# Fitting a nanobody to an NTF2 family protein

A tyrosine on a helix is the only aromatic residue in this binding site, a largely helical surface that mixes charged and nonpolar side chains. The target is a nuclear transport factor 2 (NTF2) family protein from Pseudomonadota, and the binder is a 115-residue nanobody.

Target sequence: MSKSFPEITQAIQIYFDGLYEGNIEKLASIFHEDCHLFSISDNFLNWPRDKWLEIVSYRDSPAKLGLERHDKIIFIDLADSNTAVAKVQLAIPPRYFTDYLSLIRVNNNWQIISKTFRTEVHC

Starting nanobody: EVQLVESGGGLVQTGDSLRLSCAASGSLSKILSTAWFRQAPGKQRELVARVFRSGDIDYADFAKVRFTISRDTAKQTVYLQMSSLRPEDTAVYYCAVAILSKRYWGQGTQVTVSS

Computed backbone of the complex, before any changes:
Amino acid sequence: MSKSFPEITQAIQIYFDGLYEGNIEKLASIFHEDCHLFSISDNFLNWPRDKWLEIVSYRDSPAKLGLERHDKIIFIDLADSNTAVAKVQLAIPPRYFTDYLSLIRVNNNWQIISKTFRTEVHC
Amino acid sequence: EVQLVESGGGLVQTGDSLRLSCAASGSLSKILSTAWFRQAPGKQRELVARVFRSGDIDYADFAKVRFTISRDTAKQTVYLQMSSLRPEDTAVYYCAVAILSKRYWGQGTQVTVSS
């Protein structure tokens, strides 16, 4: 059995925890420095990782606001030992996100290199 | 702890160019971005330009055409090249870095543009 699935699952859990806590050190540990985030839900969004991290650092975290967590992994698909994709869901209520994550393994670390996501507002 | 020193301000004429420098020292490894802000008399401090650790750059609309931000990583210095200066560019220009949830500021350097 490939060790990649547990390692990717752990990387995704760090993403879930980092976002919920507003912990940009956790997020930086699993988002590649050249990662970009993309969305078209409102307007076209193309953010380099560090712009996103700065925004996260200045907002009140979901944990501070006492928001409910809705994190789950929908699937993980491996192309090889260094290349994967994952579909995940998470929330910062009232906003709910579906993420398509592209992952690469660099220096024995799985890192997210692209996040394409959709935002839904639930009232 | 991070220390920031701005230099390069002064009195210039309308249409002149000026280059500001921001030298950083201290614990620099967690800097997310370095930026120039300005504050004109009676106005709120406003972003001029920002460079992220990735190398990506944001400019305020007024700065897009006339100003260029750049970074020399070896010297730990960020520059603001200002061209075609106008009297409305008169302000104290501040260097700032974003680290985690905090922003650290320099003392500022005065730029005065006479007509």

All structures and binding outcomes here are predictions from modeling, not measurements. Each round makes substitutions in the nanobody and compares the result with the parent sequence, the best design so far. Numbering runs sequentially along each chain and follows no antibody scheme.

## Around the target's Lys51

The first round puts methionine in place of Asp56 in CDR2. The starting design has no reliable pose, so the aspartate's contacts are unknown. When this substitution is modeled, the complex is greatly stabilized, and the variant becomes the parent sequence. Met56 lies against target Pro48 and Lys51, where a flexible, nonpolar chain probably suits the proline ring and the lysine's hydrocarbon stem.

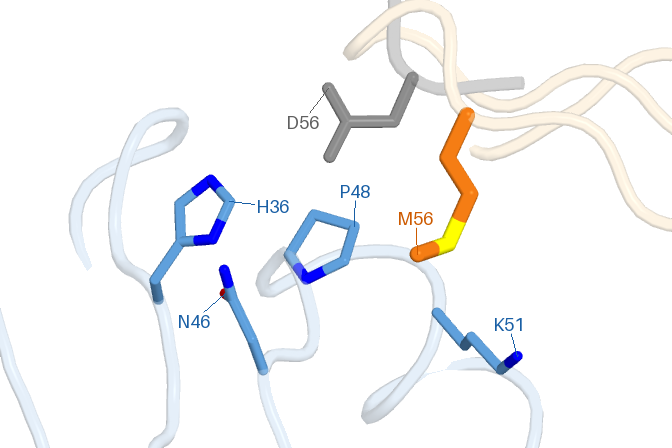
Methionine (orange) replaces Asp56 (gray) near target His36, Asn46, Pro48 and Lys51 (blue). The close-ups each come from a single predicted structure, whose polar contacts are dashed; the discussion ignores those that don't recur across predictions.

Next come asparagine in place of Ser33, which hydrogen-bonds to target Glu54, and tryptophan in place of Asp58, which forms a salt bridge with target Lys51. The modeled pair appears to impair binding severely. No dependable pose emerges, and the loss of either polar contact could be responsible.

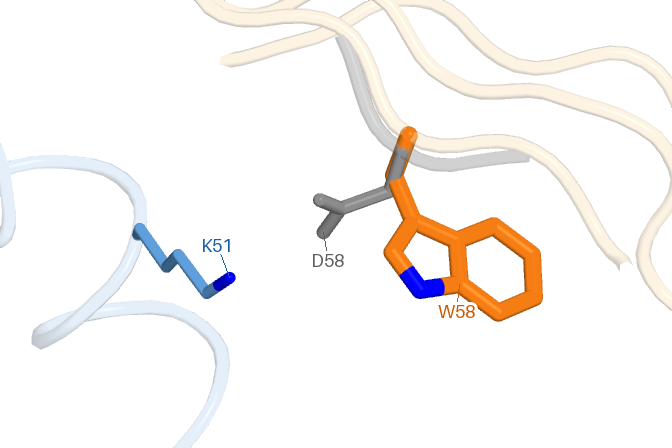
Tryptophan replaces Asp58 near target Lys51, with the variant overlaid on the parent's pose.

In CDR3, alanine goes in place of Ser101, which hydrogen-bonds to target Glu25. With it, the nanobody is expected to bind less well. Ala101 only grazes target Ile24 and Ser57, and the missing hydroxyl is the likely cost.

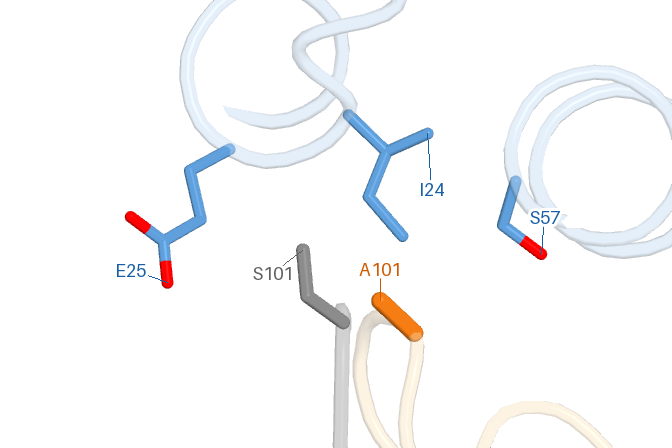
Alanine replaces Ser101 near target Ile24, Glu25 and Ser57.

Tyrosine in place of Phe52 alters a CDR2 ring that rests on target Asp50, Lys51 and Glu54. The modeled complex is stabilized, and Tyr52 is carried forward. It keeps only the Asp50 and Lys51 contacts, so contacts do not explain the gain, though a hydroxyl may suit such charged surroundings.

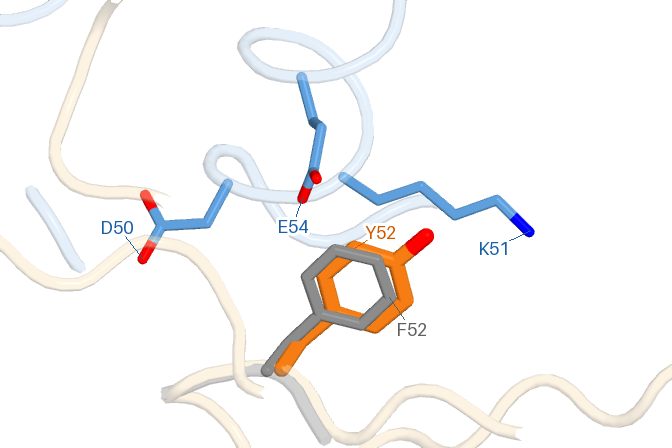
Tyrosine replaces Phe52 near target Asp50, Lys51 and Glu54.

## CDR3 and the target's helices

Arg103 both lies against and hydrogen-bonds to the site's tyrosine, target Tyr58. This round models serine in its place, which appears to weaken binding greatly. Ser103 makes no lasting contact with the target, presumably because it is too short to reach the ring.

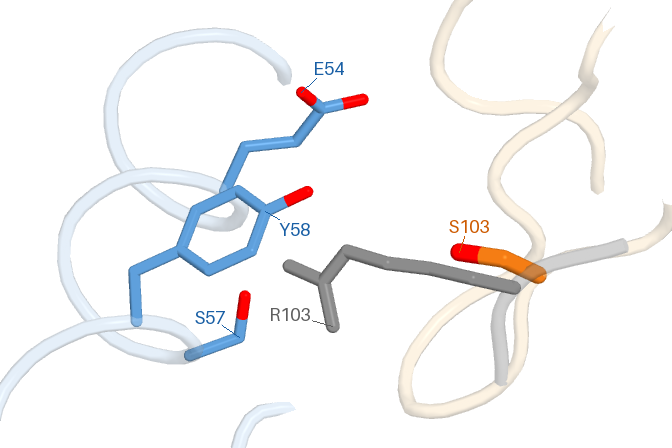
Serine replaces Arg103 near target Glu54, Ser57 and Tyr58.

Isoleucine in place of Leu100 reshapes a side chain nestled against target Ile24 and Glu25. The nanobody is predicted to bind less well. Ile100 touches the same two residues, so any explanation is tentative, but branching close to the backbone may fit less comfortably.

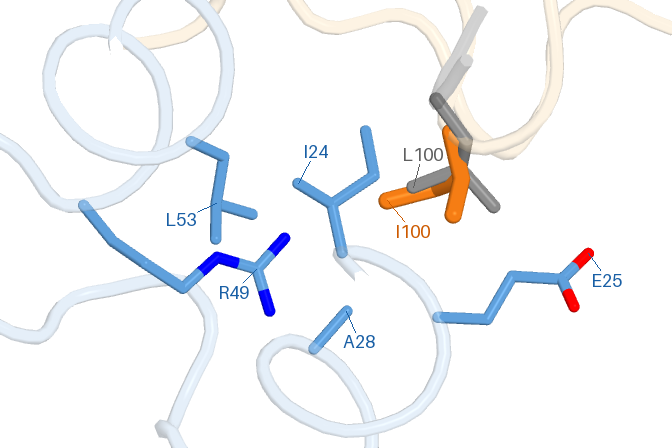
Isoleucine replaces Leu100 near target Ile24, Glu25, Ala28, Arg49 and Leu53.

## CDR1, its neighboring loops and the target's Glu54

Tyrosine goes in place of Lys30, which has no persistent partner on the target. When this is modeled, the complex is destabilized. Tyr30 finds no partner either, leaving the result unexplained by contacts, although the lysine's charge may complement nearby target Glu25.

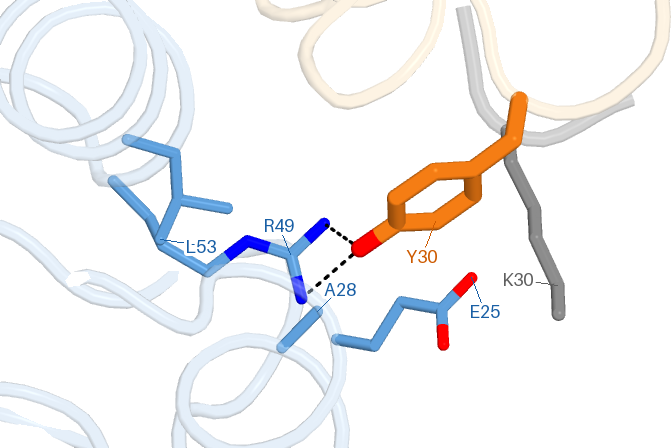
Tyrosine replaces Lys30 near target Glu25, Ala28, Arg49 and Leu53.

The next round combines methionine in place of Ile31, which brushes target Asp50, with aspartate in place of Ser33, the hydrogen-bond partner of target Glu54. In the model, binding appears to suffer badly. The pose becomes uncertain. An aspartate facing a glutamate could be repelled, but the methionine's share is unknown.

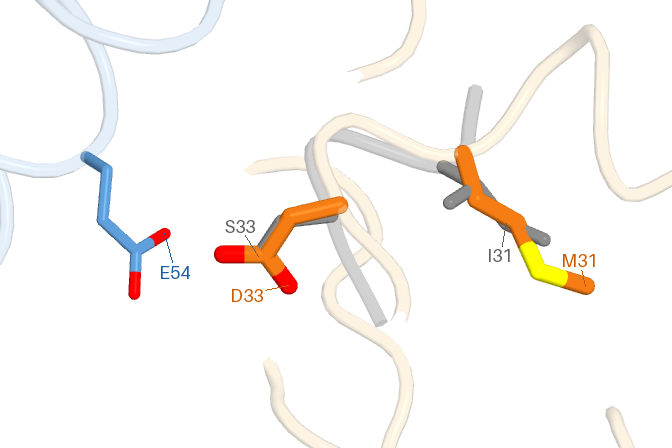
Aspartate replaces Ser33 and methionine replaces Ile31, with target Glu54 shown.

Lysine in place of Ser33 is then paired with alanine in place of Ser101. In this parent, the serines respectively hydrogen-bond to target Glu54 and rest against target Ile24. Predicted binding is much weaker, and no reliable pose forms. Lysine complements the glutamate's charge but may be too long, while Ala101 was already unfavorable alone.

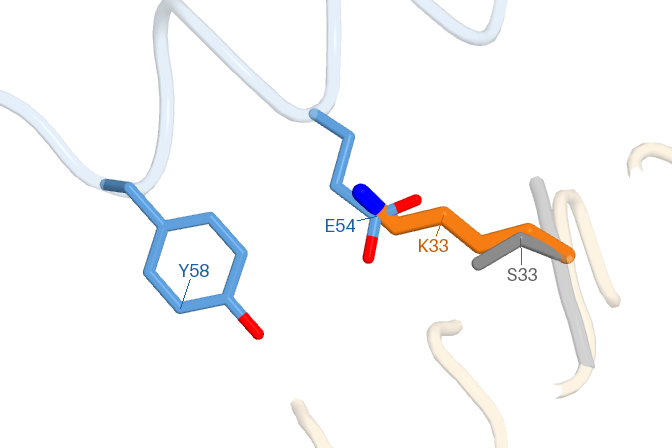
Lysine replaces Ser33 near target Glu54 and Tyr58, with the variant overlaid on the parent's pose.

Leucine in place of Met56, which covers target Pro48 and Lys51, accompanies serine in place of Arg103, the partner of target Tyr58. The modeled complex is strongly destabilized. Leu56 retains only Pro48, and Ser103 scarcely reaches Tyr58. Ser103 alone caused a large drop in this parent, so leucine's own effect remains unclear.

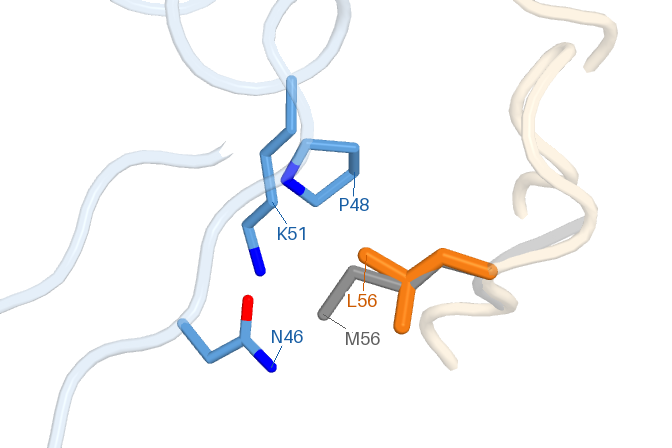
Leucine replaces Met56 near target Asn46, Pro48 and Lys51.

Now leucine goes in place of Ile31, which grazes target Asp50, and methionine in place of Thr34, which has no steady partner. Modeled together, they appear to enhance binding, and both join the parent sequence. Leu31 still only grazes Asp50, and Met34 makes no lasting target contact. The benefit may come from how CDR1 is supported, and neither substitution can be credited separately.

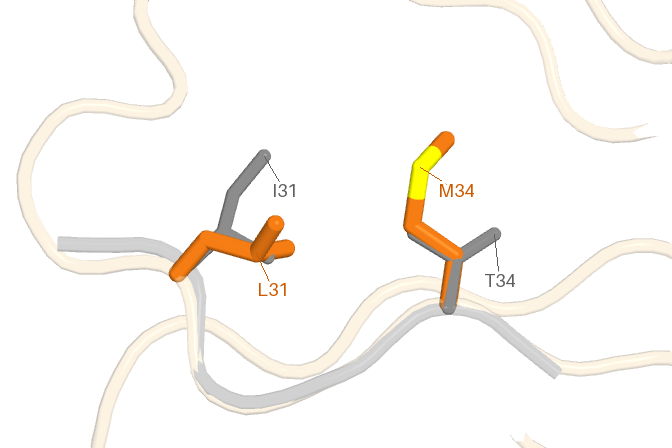
Leucine replaces Ile31 and methionine replaces Thr34, with no target residue close enough to draw.

Serine in place of Arg103 is tried on this new parent, where the arginine still lies against target Tyr58 and hydrogen-bonds to it. The nanobody is expected to bind less well. Ser103 has no steady target contact, and a new one between nanobody Leu100 and target Ala28 apparently cannot compensate.

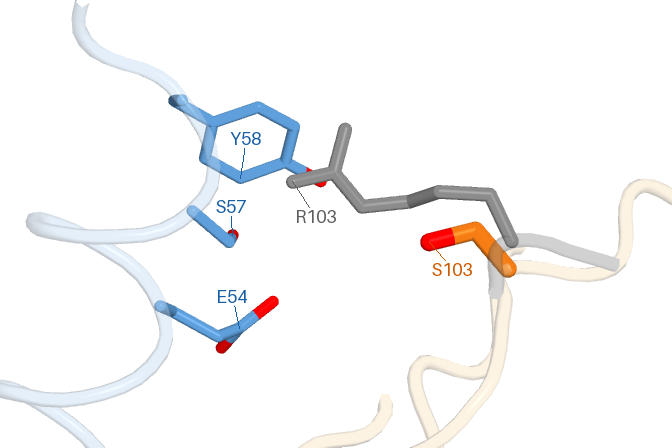
Serine replaces Arg103 near target Glu54, Ser57 and Tyr58.

Another round puts glutamine in place of Leu31, which lightly touches target Asp50, and proline in place of Ser33, which hydrogen-bonds to target Glu54. The modeled complex is heavily destabilized and has no trustworthy pose. Proline lacks the hydroxyl and constrains the backbone, but the polar glutamine could also disturb the loop.

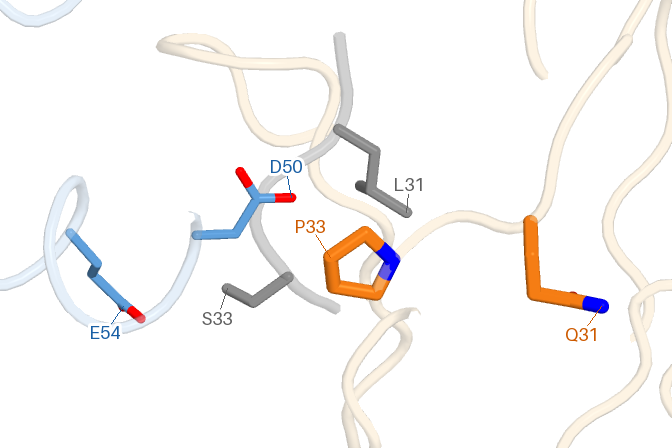
Proline replaces Ser33 and glutamine replaces Leu31 near target Asp50 and Glu54.

## The CDR3 and CDR2 surfaces

Ala98 in CDR3 makes only glancing contact with target Glu54. Lysine is modeled in its place and appears to leave binding about the same, so the parent sequence stays. Lys98 lies along target Glu54 and Tyr58 and hydrogen-bonds to target Ser57. Nanobody Tyr52 gains contact with Glu54 while nanobody Leu32 loses it, suggesting that gains and losses cancel.

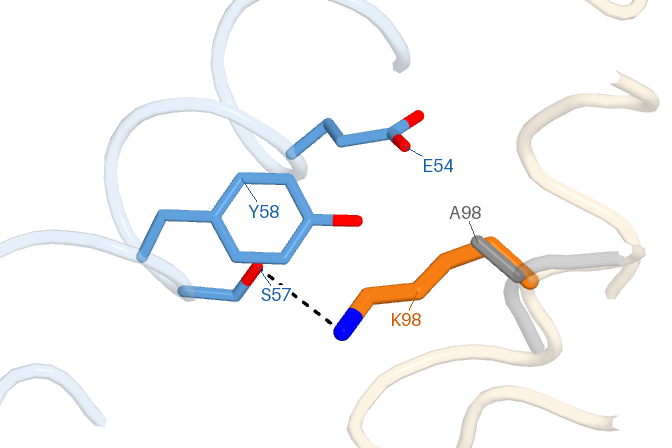
Lysine replaces Ala98 near target Glu54, Ser57 and Tyr58.

Aspartate in place of Met56, which sits on target Pro48 and Lys51, is combined with serine in place of Arg103, which engages target Tyr58. The nanobody is predicted to bind far less well. Asp56 touches only Pro48 and Ser103 just brushes Tyr58, although nanobody Leu100 gains target Ala28. The drop exceeds that from Ser103 alone in this parent, suggesting that methionine's nonpolar reach matters too.

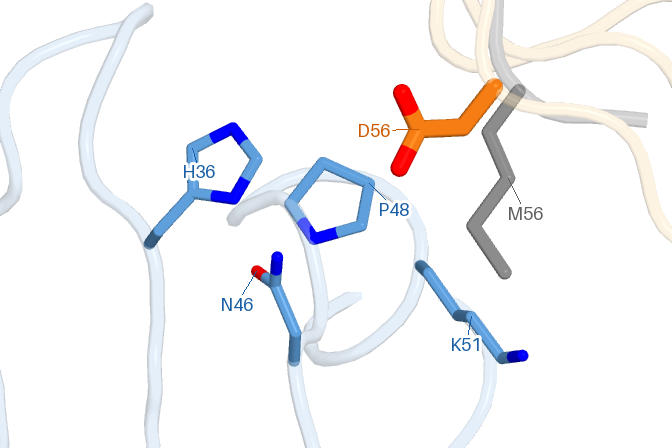
Aspartate replaces Met56 near target His36, Asn46, Pro48 and Lys51.

Tyrosine in place of Leu100 enlarges the side chain facing target Ile24 and Glu25. The modeled complex is essentially unaffected, and leucine is kept. Tyr100 holds both contacts and adds target Ala28, while nanobody Lys30 forms a salt bridge with Glu25. These gains may be offset in CDR2, where Tyr52 loses target Asp50, and Arg53 loses its packing against target Glu33 and its salt bridge to target Asp34.

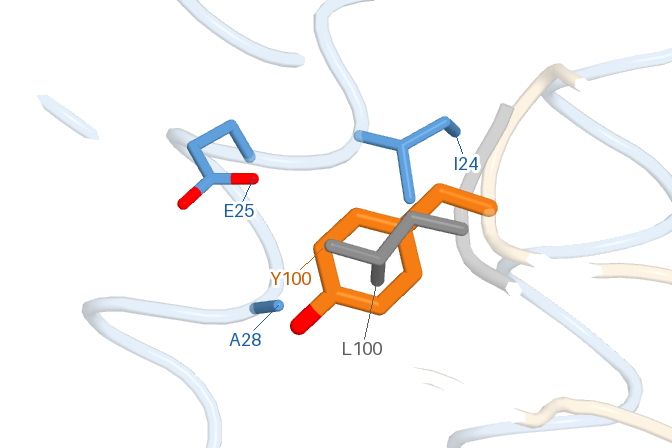
Tyrosine replaces Leu100 near target Ile24, Glu25 and Ala28.

Isoleucine then goes in place of Arg53. Despite the like charge of nearby target Arg49, this arginine forms salt bridges with target Asp34 and Asp50, and it lies against target Glu33 and hydrogen-bonds to its backbone. The modeled substitution appears to impair binding severely. No reliable pose remains, probably because a nonpolar side chain cannot satisfy this acidic cluster.

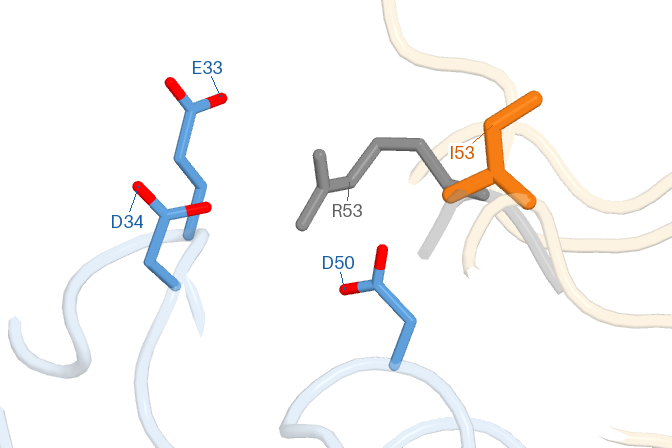
Isoleucine replaces Arg53 near target Glu33, Asp34 and Asp50.

Lysine in place of Tyr52 exchanges the ring resting on target Asp50 and Lys51 for a charged chain. The nanobody is expected to bind much more weakly, and its pose is uncertain. Since phenylalanine and tyrosine both support a pose, a flat ring seems important, and lysine may also repel Lys51.

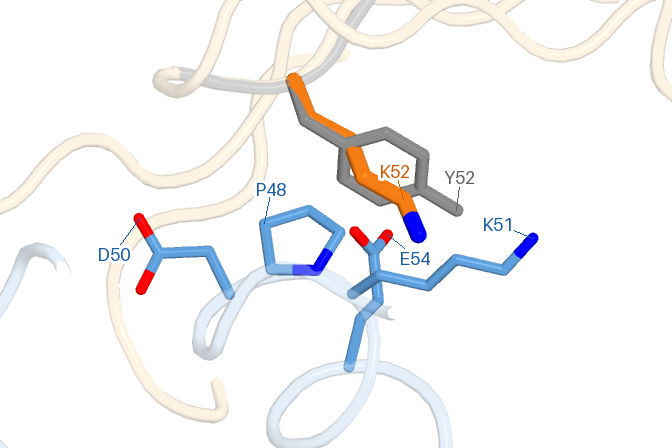
Lysine replaces Tyr52 near target Pro48, Asp50, Lys51 and Glu54, with the variant overlaid on the parent's pose.

## What this target wants

The best design carries Leu31, Met34, Tyr52 and Met56. It has a confidently modeled interface and is predicted to bind far better than the starting nanobody.

Final nanobody: EVQLVESGGGLVQTGDSLRLSCAASGSLSKLLSMAWFRQAPGKQRELVARVYRSGMIDYADFAKVRFTISRDTAKQTVYLQMSSLRPEDTAVYYCAVAILSKRYWGQGTQVTVSS

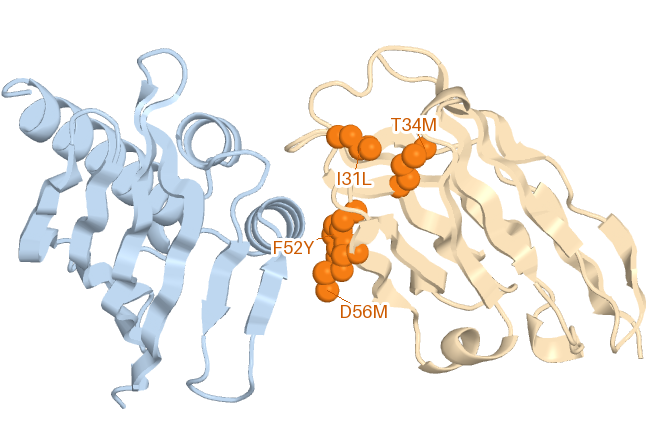
The final complex shows the target in pale blue, the nanobody in pale orange and the substituted side chains as orange spheres.

In CDR2, the predictions favor methionine at 56 over target Pro48 and Lys51, an aromatic ring at 52, preferably tyrosine, and arginine at 53 for the target's acidic cluster. In CDR3, they favor arginine at 103 for target Tyr58, serine at 101, and leucine or tyrosine at 100 beside target Ile24. In CDR1, they favor keeping Lys30 and taking Leu31 and Met34 together.

Nanobody Ser33 hydrogen-bonds to target Glu54 and Asp58 pairs with target Lys51. Both look worth keeping, although neither was changed alone. Untested contacts also merit care: nanobody Arg50 forms a salt bridge with Glu54, Leu32 lies against target Asp50, Leu53 and Glu54, and Ser54 touches Pro48.

The predictions argue against aspartate at 56, lysine at 52, isoleucine at 53 or 100, and serine at 103. They also give little reason to add bulk merely for extra contacts, since gains in one loop can come with losses in another.